The starting design was an 81-residue minibinder modelled against RNA pyrophosphohydrolase, with its first helix lying across the target and its strands and loops contacting either side.

Target sequence: MEKKRYRPNVAAIVLSSNYPKKVEFFIAARSDVPDSWQFPQGGIDKGESPKEALLRELKEEIGTDKIEIIAEFPEWVSYDFPKKIAKKMYPYDGQTQKYFLVKLKPEAKIDLDTKEPEFNDYKFVPYKDLFHYVTFFKRPVYKKVLEYFKKEGYF

Starting binder sequence: MAERFEFDMKVDGEEAEVSVSKDELIIRYDGRTFRYDAETGESNFGILIKSENELRIFLDLVQFLQAVREDPDLLEELSIN

In silico complex, binder last:
């Protein structure tokens, strides 16, 4: 009996520093795929907690770790890789993500010109506009997570 | 899910033609045809992938197929757009 191993990952739903007065979501355009808007995300390194990885990834991807954690999605969101896909994915059979809802602190400054840039543009959008921008193949998972936070009253 | 959902996207400046059905993902890109069977987990990605960027993007499409297989109503909602 084999158990699948999932590469651990964090994803951040980032609200502007005007939350809760204004409910606006950070989305960023990937440098490698034009018009592909998404939330920041990244792998959890060996020995890191999910919260430690969250701060490190935000610093690396959007230039700031000055955030306040508002909530966590209660489940890890997983998917399986195709079998024997590539050596660089060894030993993992899939990926699992922990989603955080966070707010930027007023002093936070976004800077996409990082050491290894992931994104080349960003914007803040209200919830009603979010799925007009988000890459459609990201929408099923994003909708599941965001509807949970909405039902729980965070926005 | 008998229906096939097709669209185009750009990857590194080149157009990729993507086809998704209940159990299958097909990507035609840069003269290569990538296939993934969600029922068996089999693919030819390991033979055809040339870059980390291709792998990252195509894995996003794998996740998409698996998400809609778990909740078929999501595909209906997306096909309206």
């Amino acid at each position: 009996m084999e158990k699948k191993r999932y590469r651990p990952n964090v994803a951040a739903i980032v609200l502007s520093s005007n939350y809760p007065k204004k409910v606006e979501f950070f989305i960023a355009a990937r440098s490698d795929v034009p018009d592909s808007w998404q939330f920041p995300q990244g792998g959890i390194d060996k020995g890191e907690s999910p919260k430690e990885a969250l701060l490190r990834e935000l610093k690396e991807e959007i230039g700031t770790d000055k955030i306040e954690i508002i909530a966590e999605f209660p489940e890890w969101v997983s998917y399986d890789f195709p079998k024997k896909i590539a050596k660089k994915m060894y030993p993992y059979d899939g990926q699992t993500q922990k989603y955080f809802l966070v707010k930027l602190k007023p002093e936070a400054k976004i800077d996409l010109d990082t050491k290894e840039p992931e994104f080349n543009d960003y914007k803040f959008v209200p919830y009603k506009d979010l799925f007009h921008y988000v890459t459609f193949f990201k929408r099923p998972v994003y909708k599941k997570v965001l509807e949970y936070f909405k039902k729980e009253g965070y926005f | 899910m008998a229906e096939r959902f097709e669209f185009d996207m750009k990857v590194d400046g080149e157009e990729a033609e993507v086809s998704v059905s209940k159990d299958e993902l097909i990507i035609r890109y840069d003269g290569r045809t990538f296939r993934y069977d969600a029922e068996t987990g089999e693919s030819n990605f390991g033979i055809l992938i040339k870059s980390e960027n291709e792998l990252r993007i195509f894995l996003d499409l794998v996740q998409f197929l698996q998400a809609v297989r778990e909740d078929p109503d999501l595909l209906e909602e997306l096909s309206i757009n």

Along that helix, binder Leu59 packed against target Phe81 and Pro82, binder Asp60 formed salt bridges with target Arg30 and Lys138, and binder Leu61 and Phe64 met a hydrophobic patch formed by target Phe136, Phe137 and Pro140. All structures and binding outcomes here were predicted in silico, not measured. Each variant carried binder replacements made on the working design, the best at that point, and was compared with it.

The p.Gln66Pro variant was set against the starting design, and its predicted binding was inferior. Binder Gln66 had hydrogen-bonded to the backbone of target Asp80, whereas proline made no stable contact. Proline cannot donate that bond and may also have distorted the helix.

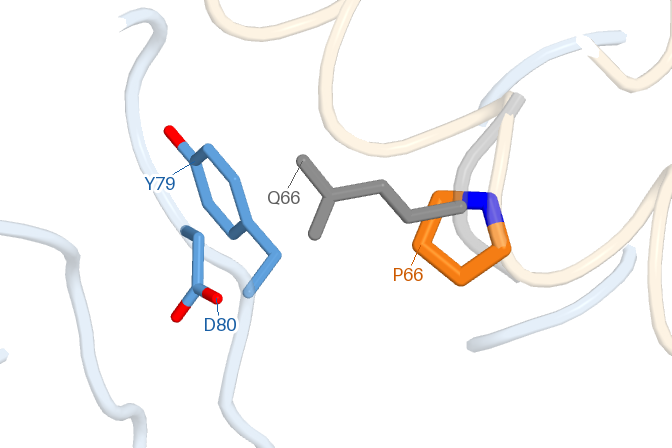
The p.Gln66Pro site, with the old side chain in gray, the new one in orange, and target Tyr79 and Asp80 in blue. In every panel, a dashed line is a polar contact in that particular model; the text follows the consensus of the predictions, so the two can differ.

The p.Phe64Gln replacement was predicted to weaken binding. Glutamine hydrogen-bonded to the backbone of target Phe137 and Val141 but gave up the ring's contact with target Phe136. Salt bridges from binder Arg56 to target Glu118 and binder Asp60 to target Arg30 also disappeared, perhaps outweighing the new bonds.

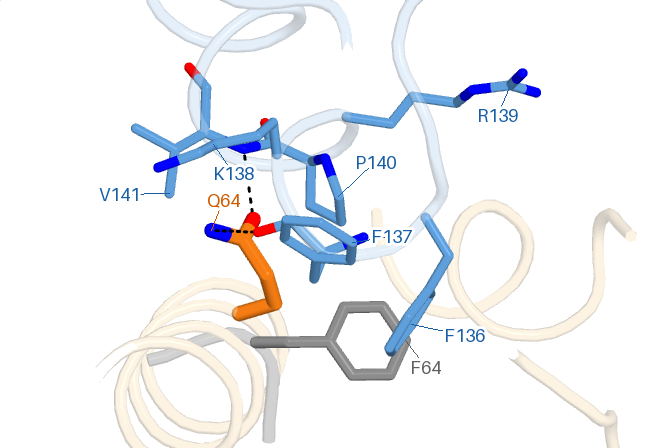
The p.Phe64Gln site with target Phe136, Phe137, Pro140 and Val141.

After p.Asp12Glu, the binder was expected to bind about as before. Either acidic side chain at this loop position only grazed target Asp32, so the added length apparently had little to act on. The replacement was not kept.

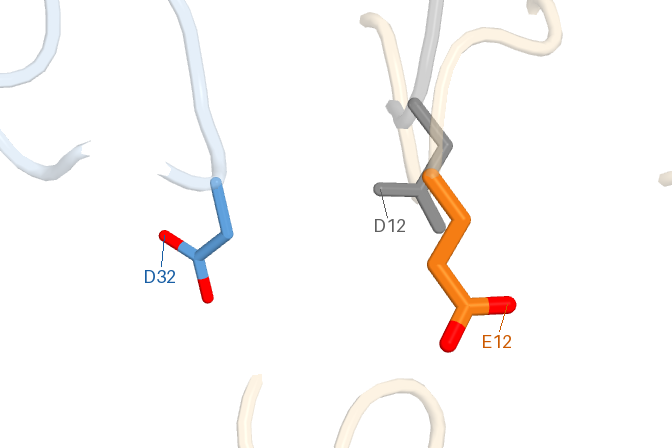
The p.Asp12Glu site with target Asp32.

Predicted binding under p.Asp60Glu was improved. Glutamate retained the salt bridges to target Arg30 and Lys138 and the packing against target Phe137, while binder Leu59 gained contact with target Met89. The longer side chain may have reached the basic pair with better geometry. This variant became the working design.

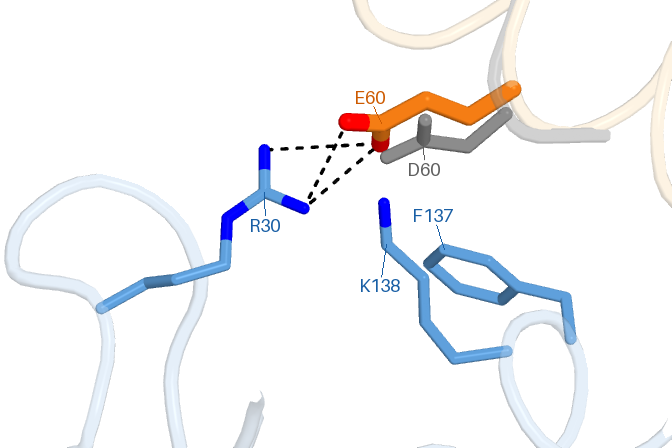
The p.Asp60Glu site with target Arg30, Phe137 and Lys138.

Compared with the working design, p.Ile49Gln produced looser modelled binding. Isoleucine in this binder loop had rested against target Lys88, and glutamine found no lasting partner. Loss of nonpolar packing along the lysine side chain was a plausible cause, despite contacts gained elsewhere.

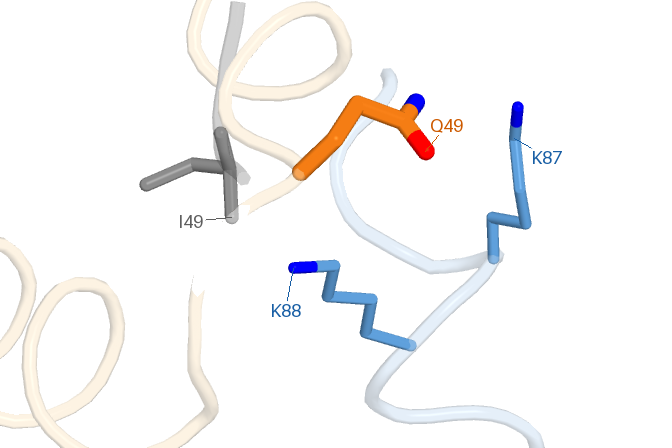
The p.Ile49Gln site with target Lys87 and Lys88, the old binder superposed on the new pose.

The variant combining p.Phe7Tyr and p.Gly46Glu was computed to be superior in binding to the working design. In the binder's first strand, tyrosine kept the aromatic contact with target Phe136. Glutamate packed against target Lys84, which the loop glycine had only brushed, and brought a negative charge to a lysine-rich stretch. Neither replacement could be credited alone, and both were carried forward.

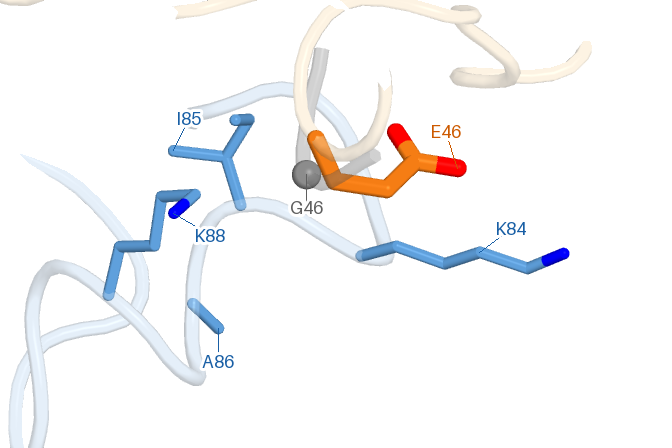
The p.Gly46Glu site with target Lys84, Ile85, Ala86 and Lys88.

The prediction for p.Leu59Gln was that it greatly weakened binding. Binder Leu59 had nestled among target Phe81, Pro82, Ile85 and Met89, and of these glutamine held only Phe81. A polar amide is costly to strip of water and was probably a poor match for this nonpolar surface.

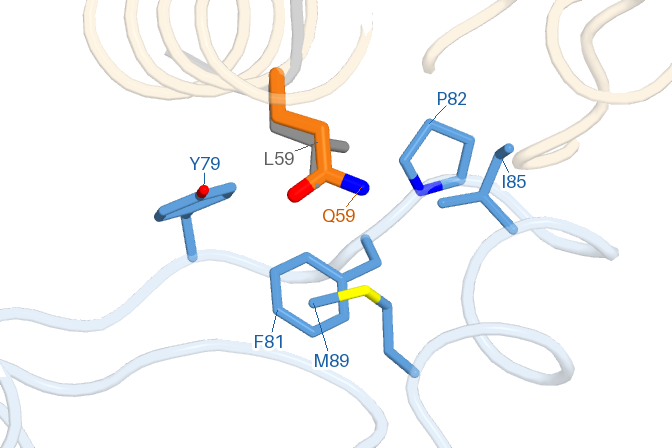
The p.Leu59Gln site with target Tyr79, Phe81, Pro82, Ile85 and Met89.

After p.Glu60Phe and p.Ala67Leu together, the binder was expected to bind more loosely. Phenylalanine lay against target Phe137 and Lys138 but could not keep the salt bridges to target Arg30 and Lys138. Farther along the helix, leucine added target Val141 to alanine's contact with target Pro140. The lost charge pairing seemed the likelier cause, although this variant did not separate the two replacements.

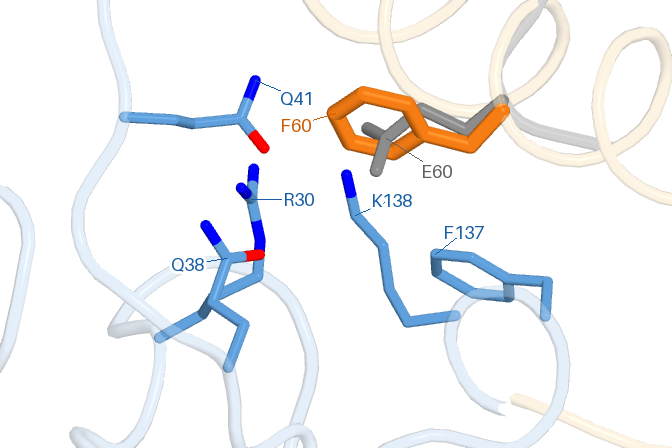
The p.Glu60Phe site with target Arg30, Phe137 and Lys138.

Modelled binding under p.Leu61Lys was severely impaired. Binder Leu61 had packed against target Phe136 and Phe137, and with lysine the binder could not be placed reliably. No new contacts could therefore be read, but burying a charge at this hydrophobic site was probably unfavorable.

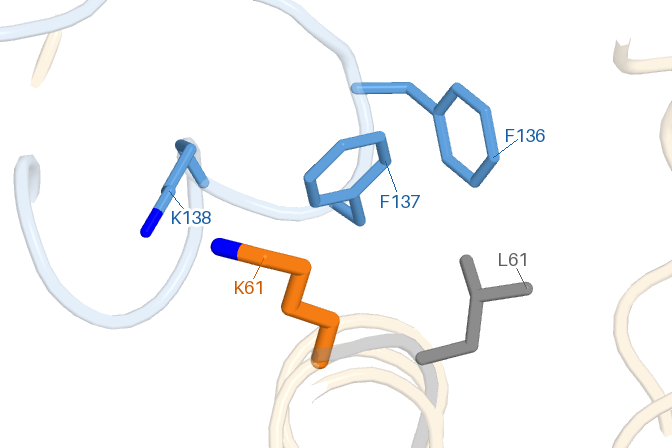
The p.Leu61Lys site with target Phe136, Phe137 and Lys138, the variant superposed on the earlier design's pose.

Relative to the working design, p.Leu61Val produced much looser predicted binding. Valine still touched target Phe137 but no longer reached target Phe136. Hydrophobicity alone thus appeared insufficient here, since valine is shorter than leucine and its beta branching suits a helix less well.

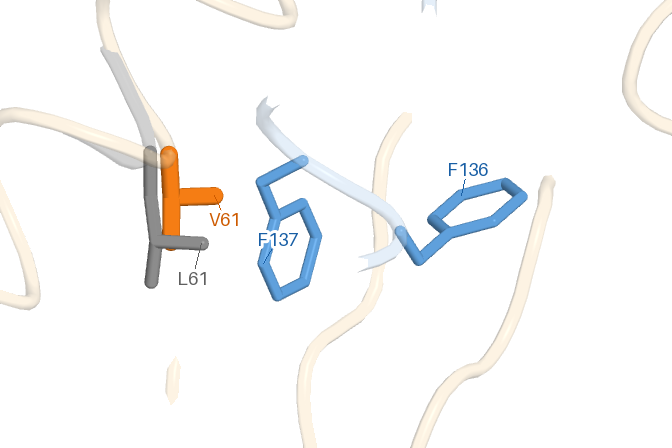
The p.Leu61Val site with target Phe136 and Phe137.

The p.Phe64Ala variant was nearly indistinguishable from the working design in computed binding. Alanine kept contact with target Phe137 but lost target Phe136 and Pro140. Gains elsewhere may have compensated, including a hydrogen bond from binder Gln63 to target Gln97 and packing of binder Gln66 against target Tyr79 and Asp80. The working design retained phenylalanine.

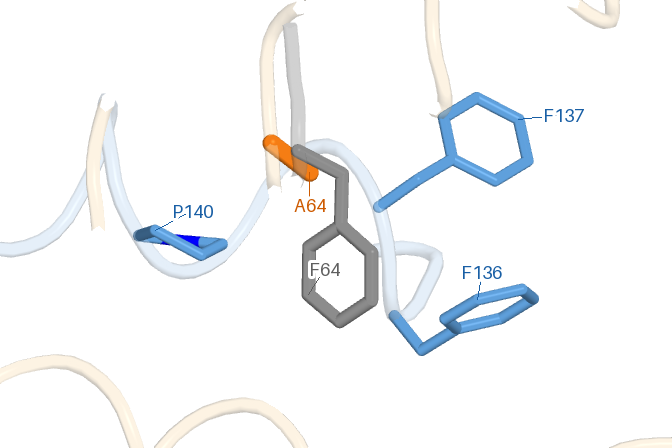
The p.Phe64Ala site with target Phe136, Phe137 and Pro140.

Together, p.Val18Trp and p.Gln66Asn were predicted to weaken binding. In the binder's second strand, tryptophan extended valine's contact with target Phe136 to target Phe137, but binder Met9 and Leu61 lost their hold on target Phe136. The shorter asparagine no longer hydrogen-bonded to the backbone of target Asp80. Crowding, the missing bond or both could have been responsible.

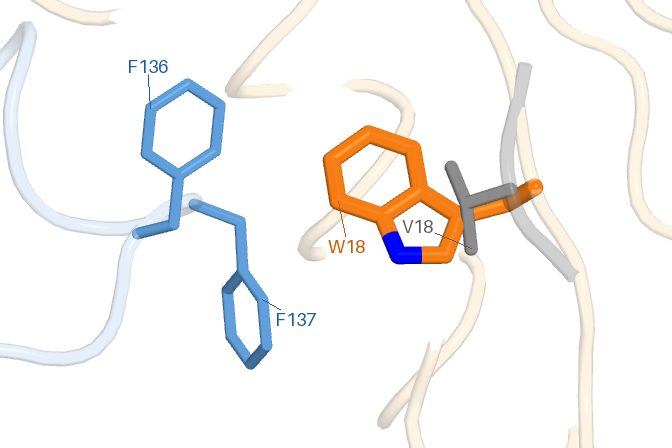
The p.Val18Trp site with target Phe136 and Phe137.

After p.Glu60Arg and p.Leu74Tyr, the binder was expected to bind far more loosely. It adopted a different pose, with arginine paired to target Asp35 and the loop tyrosine bonded to the backbone of target Asp32, whereas leucine had lain against target Pro140 and Lys143. Repulsion of arginine by target Arg30 and Lys138 could have disfavored the earlier pose, though a role for tyrosine was not excluded.

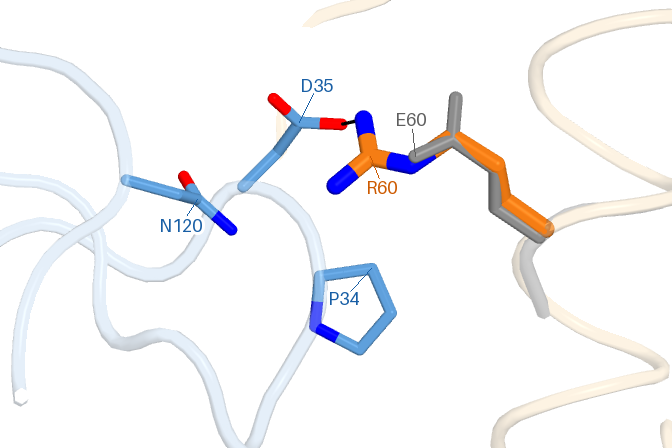
The p.Glu60Arg site with target Pro34, Asp35 and Asn120, the old binder superposed on the new pose.

Predicted binding under p.Leu74Met was essentially preserved. Methionine stayed against target Pro140 but left target Lys143, which formed a salt bridge with binder Asp71. This loop position appeared to accept either nonpolar side chain, and leucine was retained.

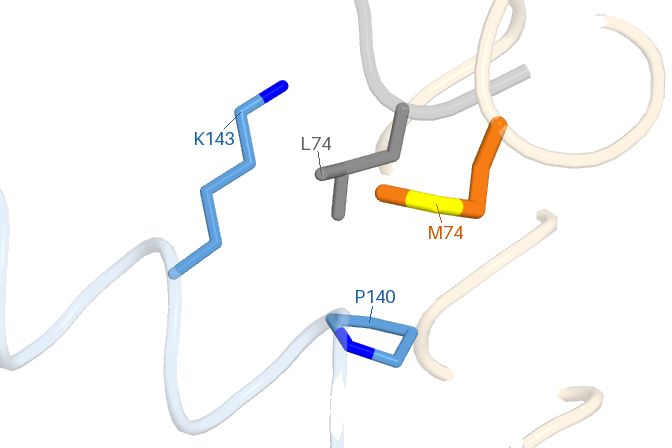
The p.Leu74Met site with target Pro140 and Lys143.

Compared with the working design, p.Phe64Ile produced looser computed binding. Isoleucine touched the same target residues as phenylalanine, namely Phe136, Phe137 and Pro140, so its own contacts did not explain the result. However, binder Met9 left both target phenylalanines, and binder Thr40 lost its hydrogen bond to target Lys83. With alanine tolerated and glutamine not, effects on the surrounding interface may have mattered more here than size.

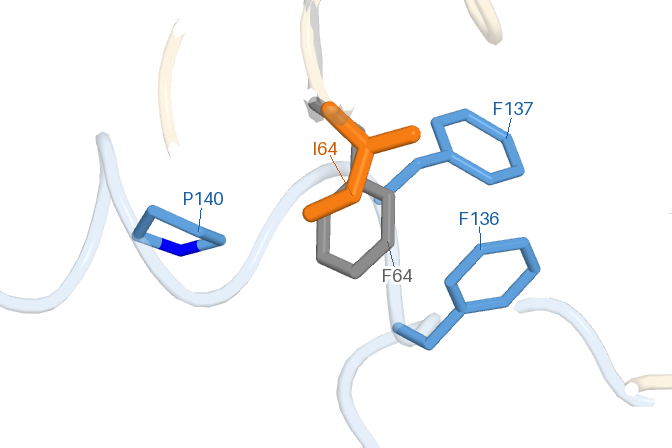
The p.Phe64Ile site with target Phe136, Phe137 and Pro140.

The p.Met9Ile variant was set against the working design, and its predicted binding was about equal. In the first strand, isoleucine kept methionine's contact with target Phe136 but not with target Phe137, suggesting that the latter was dispensable from this position. The replacement was not carried forward.

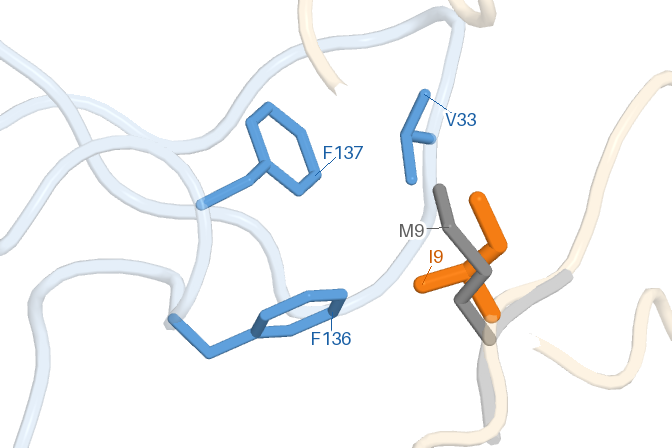
The p.Met9Ile site with target Val33, Phe136 and Phe137.

The p.Glu42Tyr replacement was expected to weaken binding. Glutamate in this binder loop had formed a salt bridge with target Lys83, whereas tyrosine made no persistent contact. The neutral ring apparently offered nothing in place of the charge pair.

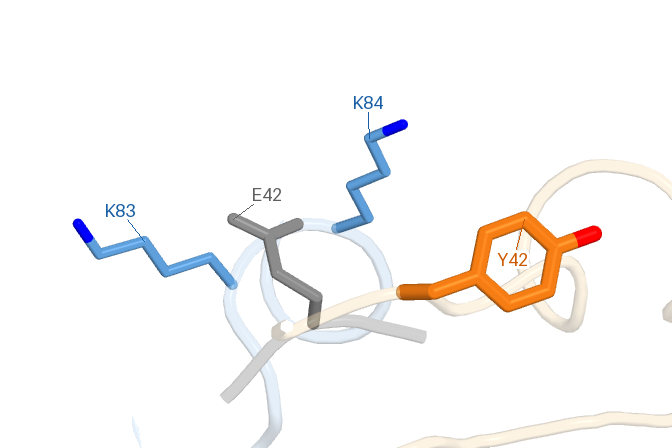
The p.Glu42Tyr site with target Lys83 and Lys84.

After p.Glu46Asn and p.Leu61Glu, the binder was predicted to bind much more loosely, and no dependable pose emerged. The first replacement removed a negative charge beside target Lys84, and the second put one where leucine had met target Phe136 and Phe137. The earlier sensitivity of binder Leu61 pointed to the second, but neither was tested alone.

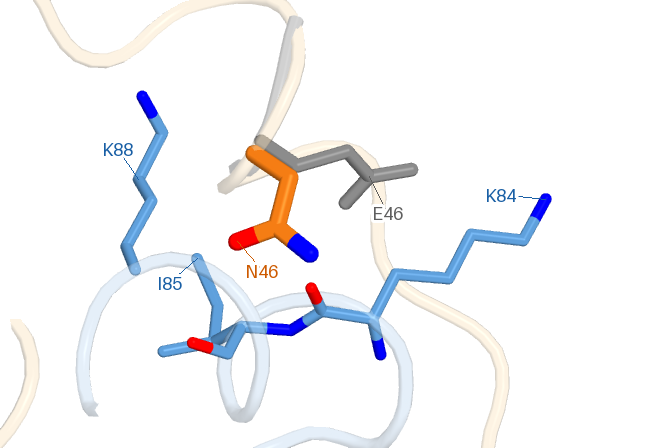
The p.Glu46Asn site with target Lys84, Ile85 and Lys88, the variant superposed on the earlier design's pose.

Modelled binding under p.Ala67Leu alone was improved. Alanine had touched only target Pro140, while leucine also reached target Val141, probably covering more of the hydrophobic patch. The replacement was kept. Its effect also implied that p.Glu60Phe had caused the loss when the two were combined.

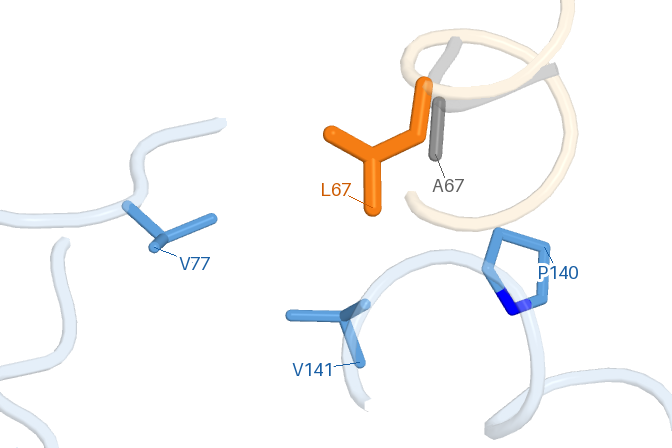
The p.Ala67Leu site with target Val77, Pro140 and Val141.

This last variant was the best overall, carrying p.Phe7Tyr, p.Gly46Glu, p.Asp60Glu and p.Ala67Leu. Its predicted binding was far better than that of the starting design, and its interface was modelled with confidence.

Final binder sequence: MAERFEYDMKVDGEEAEVSVSKDELIIRYDGRTFRYDAETGESNFEILIKSENELRIFLELVQFLQLVREDPDLLEELSIN

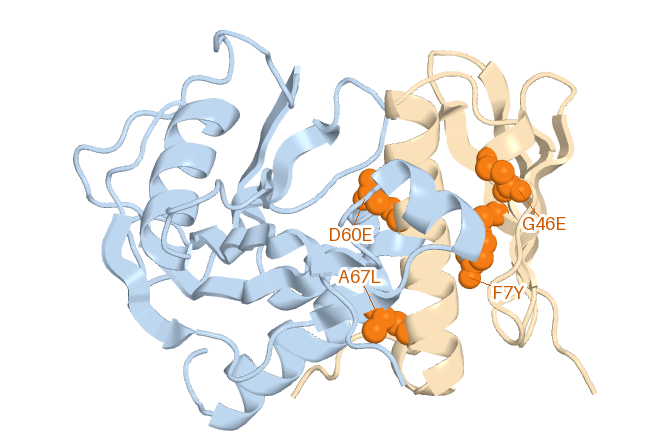
The whole final complex, with the target in pale blue, the binder in pale orange, and side chains that differ from the start as orange spheres.

Overall, the predictions favored a binder helix presenting nonpolar side chains to two target surfaces, with an acid between them. Binder Leu59 served the surface around target Phe81, Pro82 and Ile85, while binder Leu61 and Leu67 covered target Phe136, Phe137, Pro140 and Val141. At binder position 60, glutamate suited target Arg30 and Lys138 better than aspartate did. Around this core, the predictions favored binder Gln66 for reaching the backbone of target Asp80, binder Glu42 for pairing with target Lys83, and isoleucine over glutamine at binder position 49. Binder Tyr7 and Glu46, the latter salt-bridged to target Lys84 in the final model, were supported only as a pair.

The predictions disfavored a polar side chain at binder position 59, a charged or shorter branched one at 61, loss of the acid at 42 or 60, and proline at 66. Binder position 64 accepted phenylalanine or alanine but not glutamine or isoleucine, and conservative replacements at binder positions 9, 12 and 74 made little predicted difference.